# Reading a minibinder's interface with a DUF4326 protein

The starting design is a helical minibinder of 81 residues, set against a DUF4326 domain-containing protein from Cyanophyceae.

Target: MNLQLMNGKVTGFVGKNKIYIGRENRRYQLAPSPLANPYVIGRDGNRTEIIAKYRLWLWHNIQHWQKTRELNPVIEELLNICERLSQGQSLIFTCWCSPKACHGEVLIRCVHWMMQQDFTS

Starting binder: MSFLARVLASYTPEHIRQYRQKYRKSKKVRRLLRKLGKQIKKLKKAVKRLKKSGSAKDRARVARIGARAVRIFRAYAKAIQ

Predicted structure:
């Protein structure tokens, strides 16, 4: 599995194997990602706190889906990413934050975890 | 078997029934969910047989049924958007 996180200002935000994971940005013509961090620095805490909140938010989405199998944009995007990686594609998440910490690191760990699950229990 | 096929193999008949009820007013979605449930049953049987045999023939069968289930699932996901 090959999944990297890069600053879109450095590598470009869009492309064949690039997945934008940030909020809407009209200047760069970027639609909001369903995987964007819904928590805002200042409003919702400092950088460390909003990343922790993102981790819990993402985990709750996955737990809800595990119980119900109900699709929503978050789950659809996660399942598609996992499927593409399982087919041998190399993917780059693009964000605004690197080299500063962000939700993208949480997301990478989550995708790694999902790839290893059989979901039968 | 692909990642999505593994996910679909974990679905229960109860999951399918709940979605058929949720989307009962859409003939297209009901038909897709019926087809999906059918393929998932076949997939579970094929996986069980592969577990016993380990054969290349059974691996190929699992892959084929899984791929069909994934195609139906993607059509379902698009239809409920």
């Amino acid at each position: 599995m090959n999944l990297q996180l890069m600053n879109g200002k450095v590598t470009g935000f869009v492309g064949k194997n690039k997945i934008y994971i940030g909020r809407e940005n009209r200047r760069y013509q970027l639609a909001p990602s369903p995987l964007a961090n819904p928590y805002v620095i200042g409003r919702d805490g400092n950088r460390t706190e909003i990343i922790a909140k993102y981790r819990l938010w993402l985990w709750h989405n996955i737990q809800h889906w595990q119980k119900t199998r109900e699709l929503n944009p978050v789950i659809e995007e996660l399942l598609n990413i996992c499927e593409r990686l399982s087919q041998g594609q190399s993917l780059i998440f693009t964000c605004w934050c690197s080299p500063k910490a962000c939700h993208g690191e949480v997301l990478i760990r989550c995708v790694h975890w999902m790839m290893q699950q059989d979901f039968t229990s | 078997m692909s990642f999505l096929a593994r996910v679909l193999a974990s679905y229960t008949p109860e999951h399918i029934r709940q979605y058929r009820q949720k989307y009962r007013k859409s003939k297209k979605v009901r038909r897709l969910l019926r087809k999906l449930g059918k393929q998932i049953k076949k997939l579970k049987k094929a996986v069980k047989r592969l577990k016993k045999s380990g054969s290349a023939k059974d691996r190929a069968r699992v892959a084929r049924i899984g791929a069909r289930a994934v195609r139906i699932f993607r059509a379902y996901a698009k239809a409920i958007q």

The binder's first helix lays Phe3, Leu4 and Val7 across a patch formed by target Trp65, Leu79, Cys82, Glu83, Met115 and Phe119. Binder Ser10, Tyr11, His15, Tyr19 and Lys22 gather around the target loop carrying Arg69 and Glu70. From the fourth helix, Phe73, Tyr76 and Ile80 rest on target Leu71.

Every structure and outcome here comes from computation, and none from measurement. Each round changes the best design so far, the incumbent, and is judged against it.

## Round 1: Val7→Pro and Arg74→Tyr

Binder Val7 packs against target Trp65 and Phe119, while Arg74 only grazes target Asn80 and Glu83. Which binds more tightly, the variant with both changes or the incumbent?

The incumbent is predicted to, by far. The variant cannot be placed on the target with confidence. Proline lacks the backbone NH a helix relies on and may distort the first helix, though the tyrosine could share the blame.

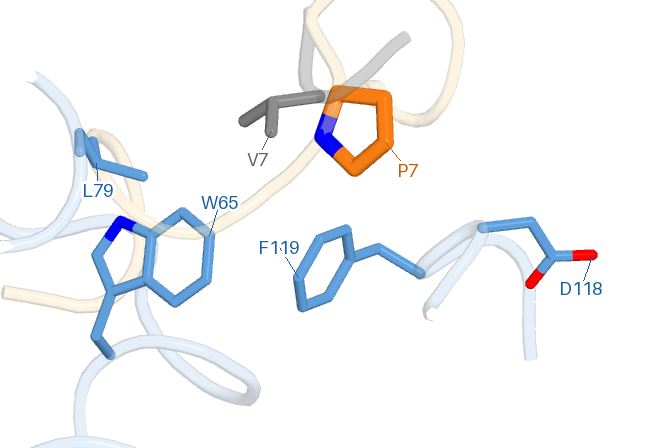
Val7→Pro laid onto the earlier pose near target Trp65, Leu79 and Phe119, with the old side chain gray, the new one orange and target residues blue. The close-ups each come from a single predicted structure, whose polar contacts are dashed; the text follows the consensus of the predictions, so the two can differ.

## Round 2: Arg6→Ile and Ala77→Glu

Binder Arg6 hydrogen-bonds to the backbone of target Met115, and Ala77 lies at the fringe of target Leu71 and Glu76. Is this variant likely to gain or lose affinity?

Neither: predicted affinity holds, and the incumbent stays. Ile6 just brushes target Thr120, and Glu77 sits near the like charge of target Glu76. New hydrogen bonds from binder Tyr11 to target Trp65 and the Arg69 backbone may offset these apparent costs.

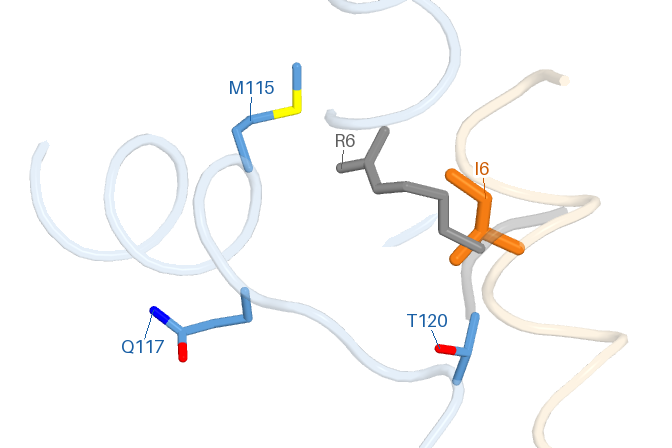
Arg6→Ile beside target Met115, Gln117 and Thr120.

## Round 3: Arg6→Lys

This change keeps the positive charge of binder Arg6, which reaches the target's Met115 backbone. Does it weaken the interaction?

No, the modelled interaction is essentially unaffected, and the incumbent remains. Lys6 gives up the hydrogen bond and only skims target Thr120. With isoleucine also tolerated, that bond appears dispensable.

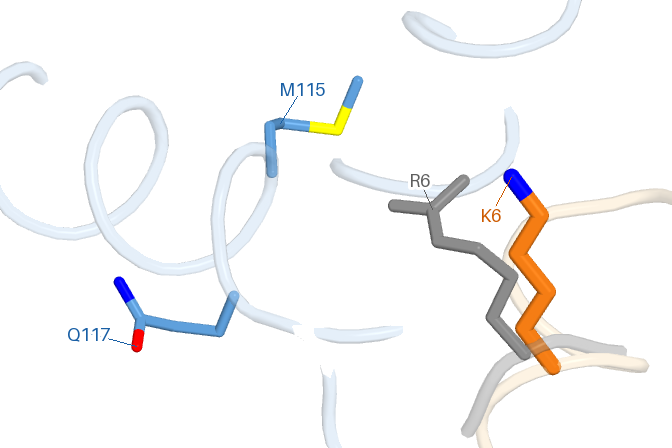
Arg6→Lys near target Met115 and Gln117.

## Round 4: Lys22→Asn

Binder Lys22, on the second helix, forms a salt bridge with target Glu70. How would binding shift with asparagine there?

It is predicted to weaken, so the change is dropped. Asn22 makes no lasting contact with the target. Shorter and uncharged, it probably cannot replace lysine's reach or its attraction to the glutamate.

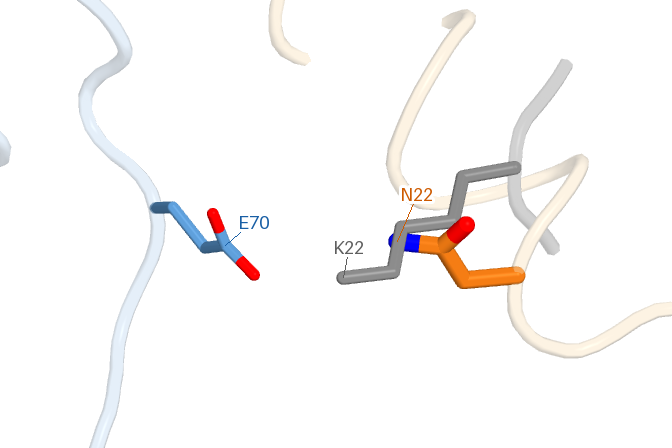
Lys22→Asn opposite target Glu70.

## Round 5: Ser10→Arg and Tyr11→Phe

Binder Ser10 hydrogen-bonds to target Arg69 and packs against Phe119 and Thr120. Its neighbor Tyr11 leans on the same arginine. Do these changes compromise binding?

Yes, severely in the prediction, and neither is kept. Phe11 still rests on target Arg69, but Arg10 loses the hydrogen bond and lies against target Thr120 and Ser121 instead. Position 10 is the likelier cause, although the pair cannot be separated.

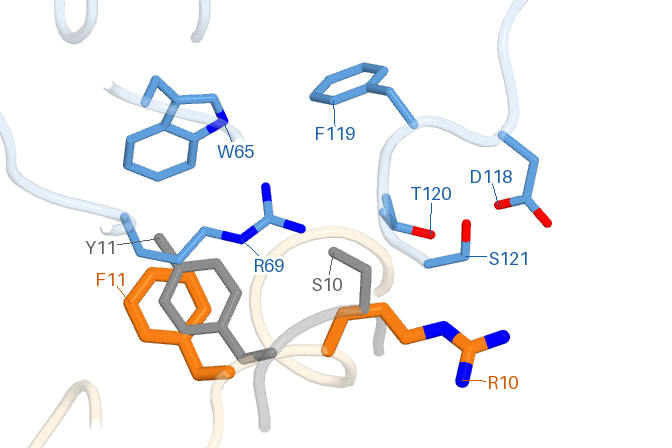
Ser10→Arg and Tyr11→Phe among target Trp65, Arg69, Phe119, Thr120 and Ser121.

## Round 6: Ser2→Asn and Val7→Ile

Binder Ser2 hardly meets target Glu83, while Val7 sits against target Trp65 and Phe119. True or false: the variant and the incumbent bind about equally?

False: the variant is predicted to bind worse and is set aside. Both new residues keep their predecessors' partners, so the contacts explain little. Isoleucine's extra carbon may crowd the aromatic rings, but an effect of Asn2 cannot be excluded.

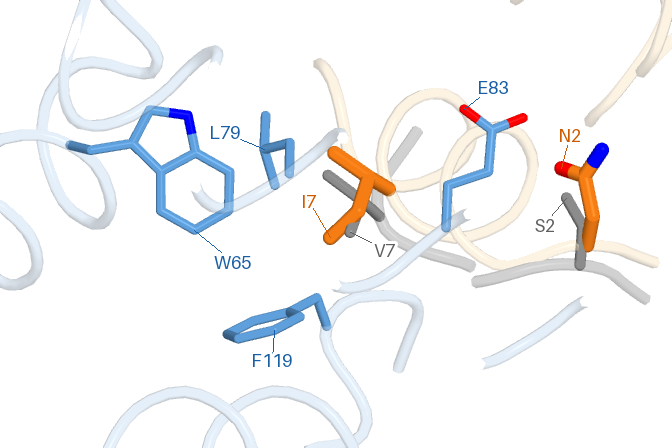
Val7→Ile and Ser2→Asn with target Trp65, Leu79, Glu83 and Phe119.

## Round 7: Ser10→Tyr

Tyrosine puts a ring and a more distant hydroxyl where binder Ser10 bonds to target Arg69. Which design binds more tightly?

The incumbent, by a wide computed margin. Tyr10 packs against target Arg69, Phe119 and Thr120 without making the hydrogen bond, and binder Ile80 comes off target Leu71. The site seems to suit a small polar residue, with extra bulk disturbing how the binder sits.

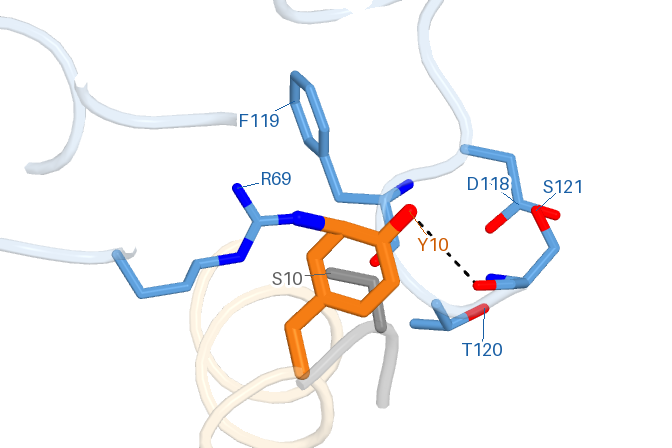
Ser10→Tyr beside target Arg69, Phe119 and Thr120.

## Round 8: Gln81→Lys

Gln81, the binder's last residue, makes only glancing contact with target Glu76. Would lysine gain or lose affinity?

It is predicted to gain, and the variant becomes the incumbent. Lys81 forms a salt bridge with target Glu76, plausibly turning a loose end into an anchor. Binder Arg6 loses its bond to target Met115, another sign that this bond matters little.

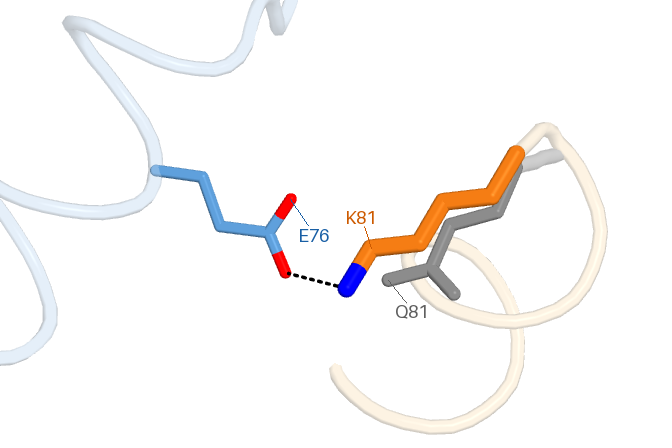
Gln81→Lys next to target Glu76.

## Round 9: Gln18→Asn

Binder Gln18, on the second helix, just grazes target Thr68. Does shortening it weaken the interaction?

No, predicted binding is about the same, and the incumbent keeps its place. Asn18 has no stable contact with the target, but there was probably little to lose.

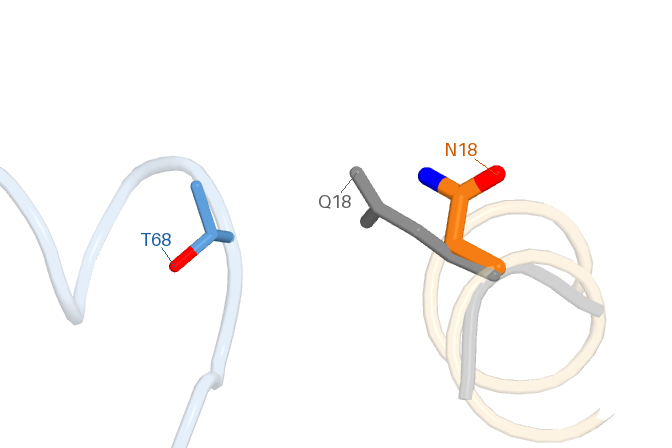
Gln18→Asn near target Thr68.

## Round 10: Leu4→Ile and Val62→Ala

Binder Leu4 packs against target Leu79 and Glu83, and its backbone hydrogen-bonds to that glutamate. Val62, on the fourth helix, makes no steady contact with the target. How would binding shift with both changed?

It is predicted to strengthen, and both changes carry forward. Ile4 keeps leucine's contacts, and Ala62 stays clear of the target. Elsewhere, binder Lys51 bonds to the backbone of target Thr120, and binder Phe73 reaches target Leu79. The helices may settle a little differently, but neither change can be credited alone.

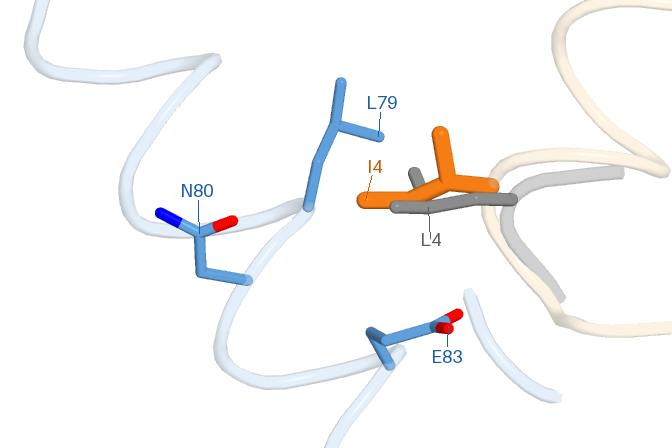
Leu4→Ile against target Leu79, Asn80 and Glu83.

## Round 11: Ala77→Lys

Binder Ala77 only lightly touches target Leu71 and Glu76. Does lysine here compromise binding?

Yes, predicted binding falls sharply, and alanine stays. Lys77 packs on target Leu71 and forms no salt bridge with Glu76. Binder Phe73 leaves target Leu79, while Ser2 and Arg74 lose the incumbent's hydrogen bonds to target Glu83 and Asn80. Lysine may push the fourth helix out of position, though size alone is a doubtful explanation, since glutamate was tolerated in round 2.

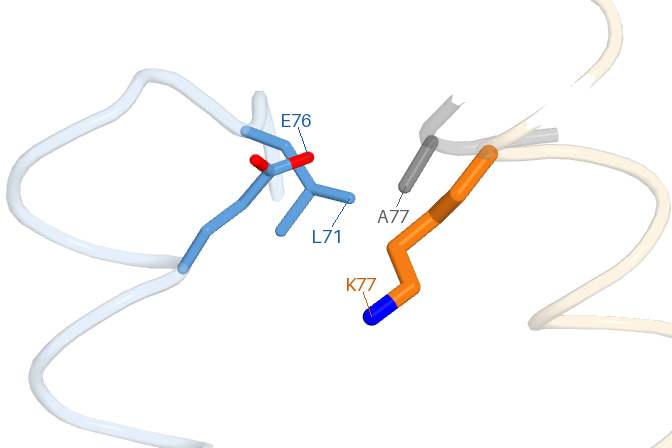
Ala77→Lys by target Leu71 and Glu76.

## Round 12: Tyr19→Leu

Binder Tyr19 packs against target Arg69 and Glu70 and hydrogen-bonds to the backbone from Thr68 to Glu70. True or false: the leucine variant binds about as well as the incumbent?

False: it is predicted to bind better, and it takes over. Leu19 keeps the packing without the hydrogen bonds, and binder Lys22 now lies against target Glu70 as well as pairing with its charge. A smaller hydrophobic residue may let the helix fit this loop more closely.

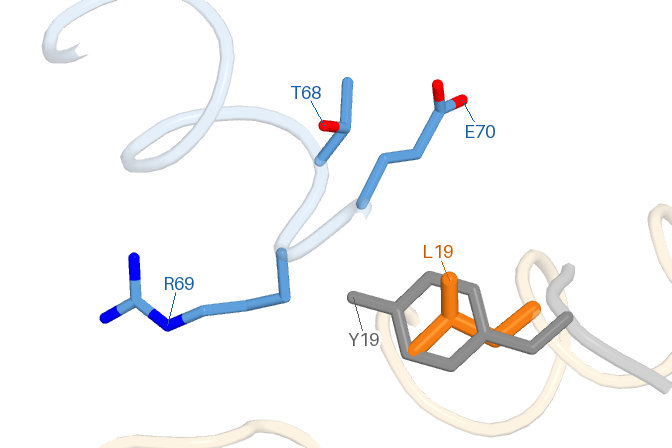
Tyr19→Leu against target Thr68, Arg69 and Glu70.

## Round 13: Arg74→Glu

In the incumbent, binder Arg74 hydrogen-bonds to target Asn80. Which binds more tightly, that design or the one with the charge reversed?

Neither: they look equivalent in the prediction, so arginine stays. Glu74 holds no target contact, and binder Phe73 slips off target Leu79. The bond to Asn80 is probably worth little, as is common where water can substitute.

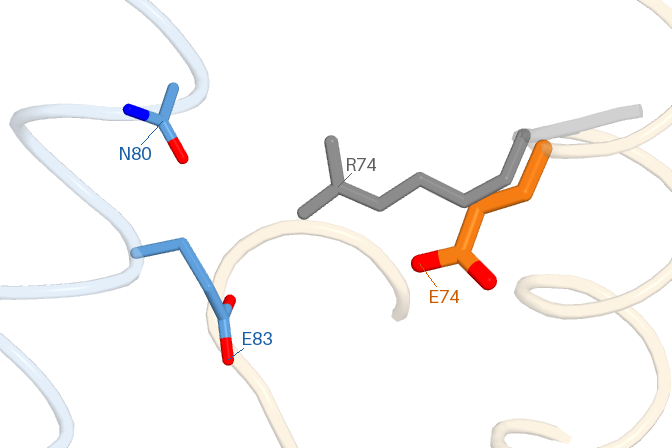
Arg74→Glu near target Asn80 and Glu83.

## Round 14: Phe3→Met and Ser10→Phe

Binder Phe3 packs against target Cys82, Glu83, Met115 and Phe119, while Ser10 bonds to target Arg69 and touches Phe119. Is the variant likely to gain or lose affinity?

It is predicted to lose a great deal and is discarded. Met3 keeps the backbone bond to target Glu83 but no longer packs on Glu83 or Phe119. Phe10 touches target Phe119 and cannot hydrogen-bond to Arg69. Either could hurt, and the result fits the earlier trouble with large residues at position 10.

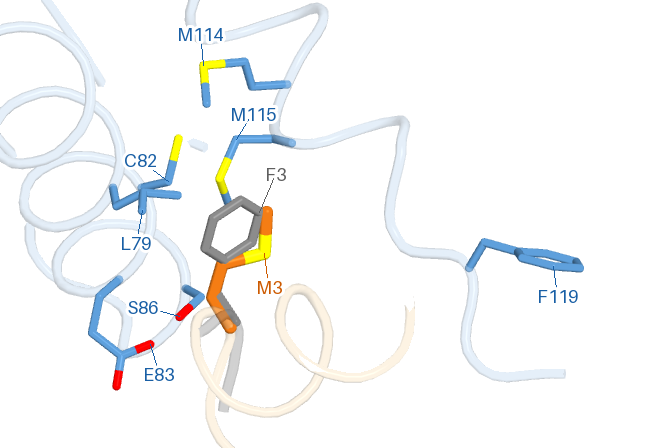
Phe3→Met among target Leu79, Cys82, Glu83, Met115 and Phe119.

## Round 15: Ser2→Glu and Arg6→Glu

Binder Ser2 sits at the edge of target Glu83, and Arg6 now rests on target Thr120. Does placing glutamates at both weaken the interaction?

Yes, the predicted interaction is far weaker, and the incumbent stands. The binder adopts a different pose, in which Glu6 forms a salt bridge with target Arg109 and Glu2 brushes it. Added negative charge near target Glu83 may disfavor the original arrangement, though the two changes cannot be told apart.

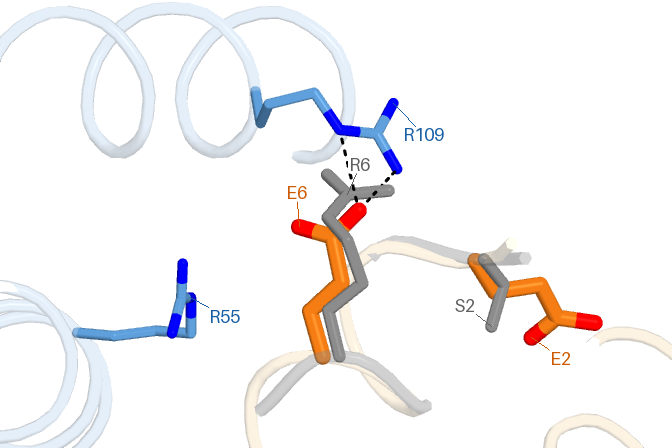
Arg6→Glu and Ser2→Glu near target Arg55 and Arg109, with the old binder laid onto the new pose.

## Round 16: Tyr76→Lys

Binder Tyr76 packs against target Leu71, alongside Phe73 and Ile80. How would binding shift with lysine there?

It is predicted to weaken greatly, so tyrosine is kept. Lys76 scarcely reaches target Leu71 or Glu76. Binder Ile80, Phe73 and Lys51 also lose their holds on target Leu71, Leu79 and Thr120, respectively. The ring probably supports a hydrophobic cluster that a flexible, charged chain cannot maintain.

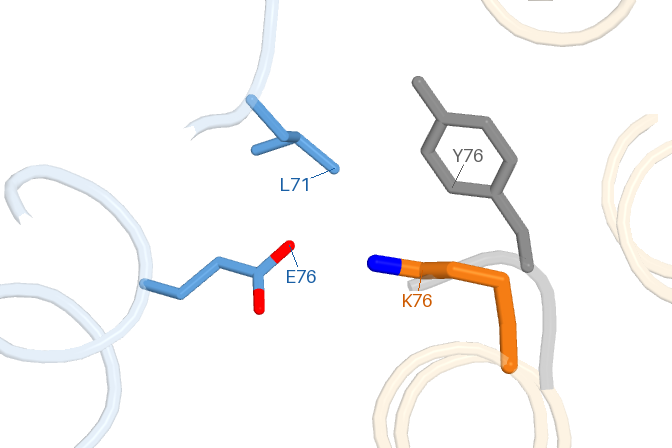
Tyr76→Lys beside target Leu71 and Glu76.

## Round 17: Ile4→Asp

Binder Ile4 packs on target Leu79 and Glu83, with its backbone bonded to the glutamate. Does aspartate compromise binding?

Yes, drastically in the prediction, and the change is rejected. No reliable pose emerges. Aspartate would remove the hydrophobic contact with target Leu79 and bring a like charge next to Glu83, which probably accounts for the loss.

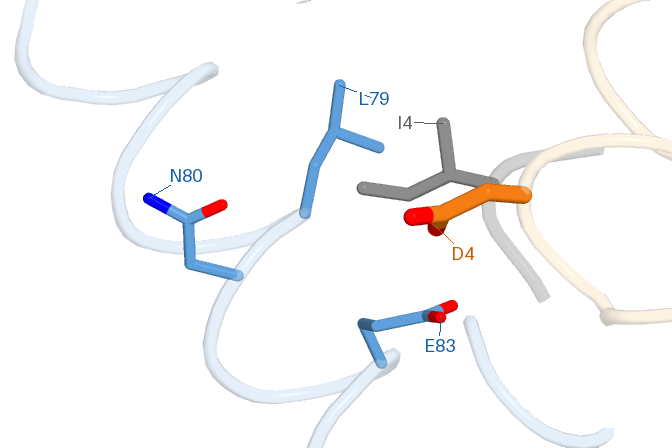
Ile4→Asp laid onto the earlier pose, near target Leu79, Asn80 and Glu83.

## The final design

The best design is the one from round 12, carrying Leu4→Ile, Tyr19→Leu, Val62→Ala and Gln81→Lys. It is predicted to bind far better than the starting design, and its interface is modelled with confidence.

Final binder: MSFIARVLASYTPEHIRQLRQKYRKSKKVRRLLRKLGKQIKKLKKAVKRLKKSGSAKDRARAARIGARAVRIFRAYAKAIK

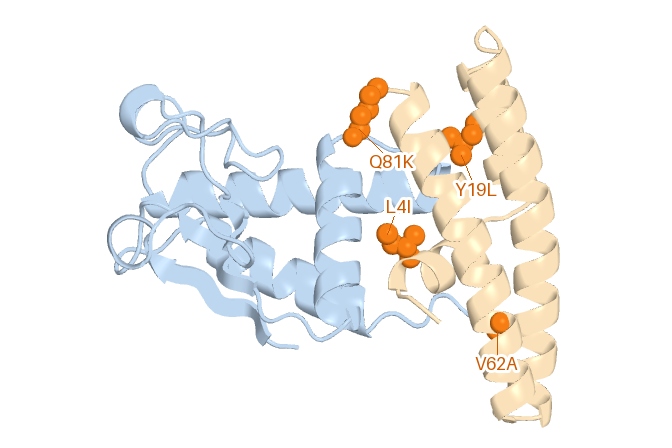
The final complex, with the target pale blue, the binder pale orange and the side chains that differ from the start as orange spheres.

## What this target wants

The predictions favor hydrophobic residues on the binder's first helix: Phe3 against target Cys82, Met115 and Phe119, Ile4 against Leu79, and Val7 against Trp65 and Phe119. Binder position 10 does best with a small serine that can hydrogen-bond to target Arg69. At position 19, leucine against target Arg69 and Glu70 is preferred to tyrosine, despite the lost hydrogen bonds.

They also favor keeping binder Tyr76 with Phe73 and Ile80 around target Leu71, and placing lysines at 22 and 81 to pair with target Glu70 and Glu76. Binder positions 6, 18 and 74 tolerate some substitution.

The predictions argue against bulk at binder position 10, aspartate at 4, asparagine at 22, and lysine at 76 or 77, even with a target glutamate nearby. Methionine at 3, proline or isoleucine at 7, and glutamates at 2 and 6 also look risky, though these appear only in paired changes.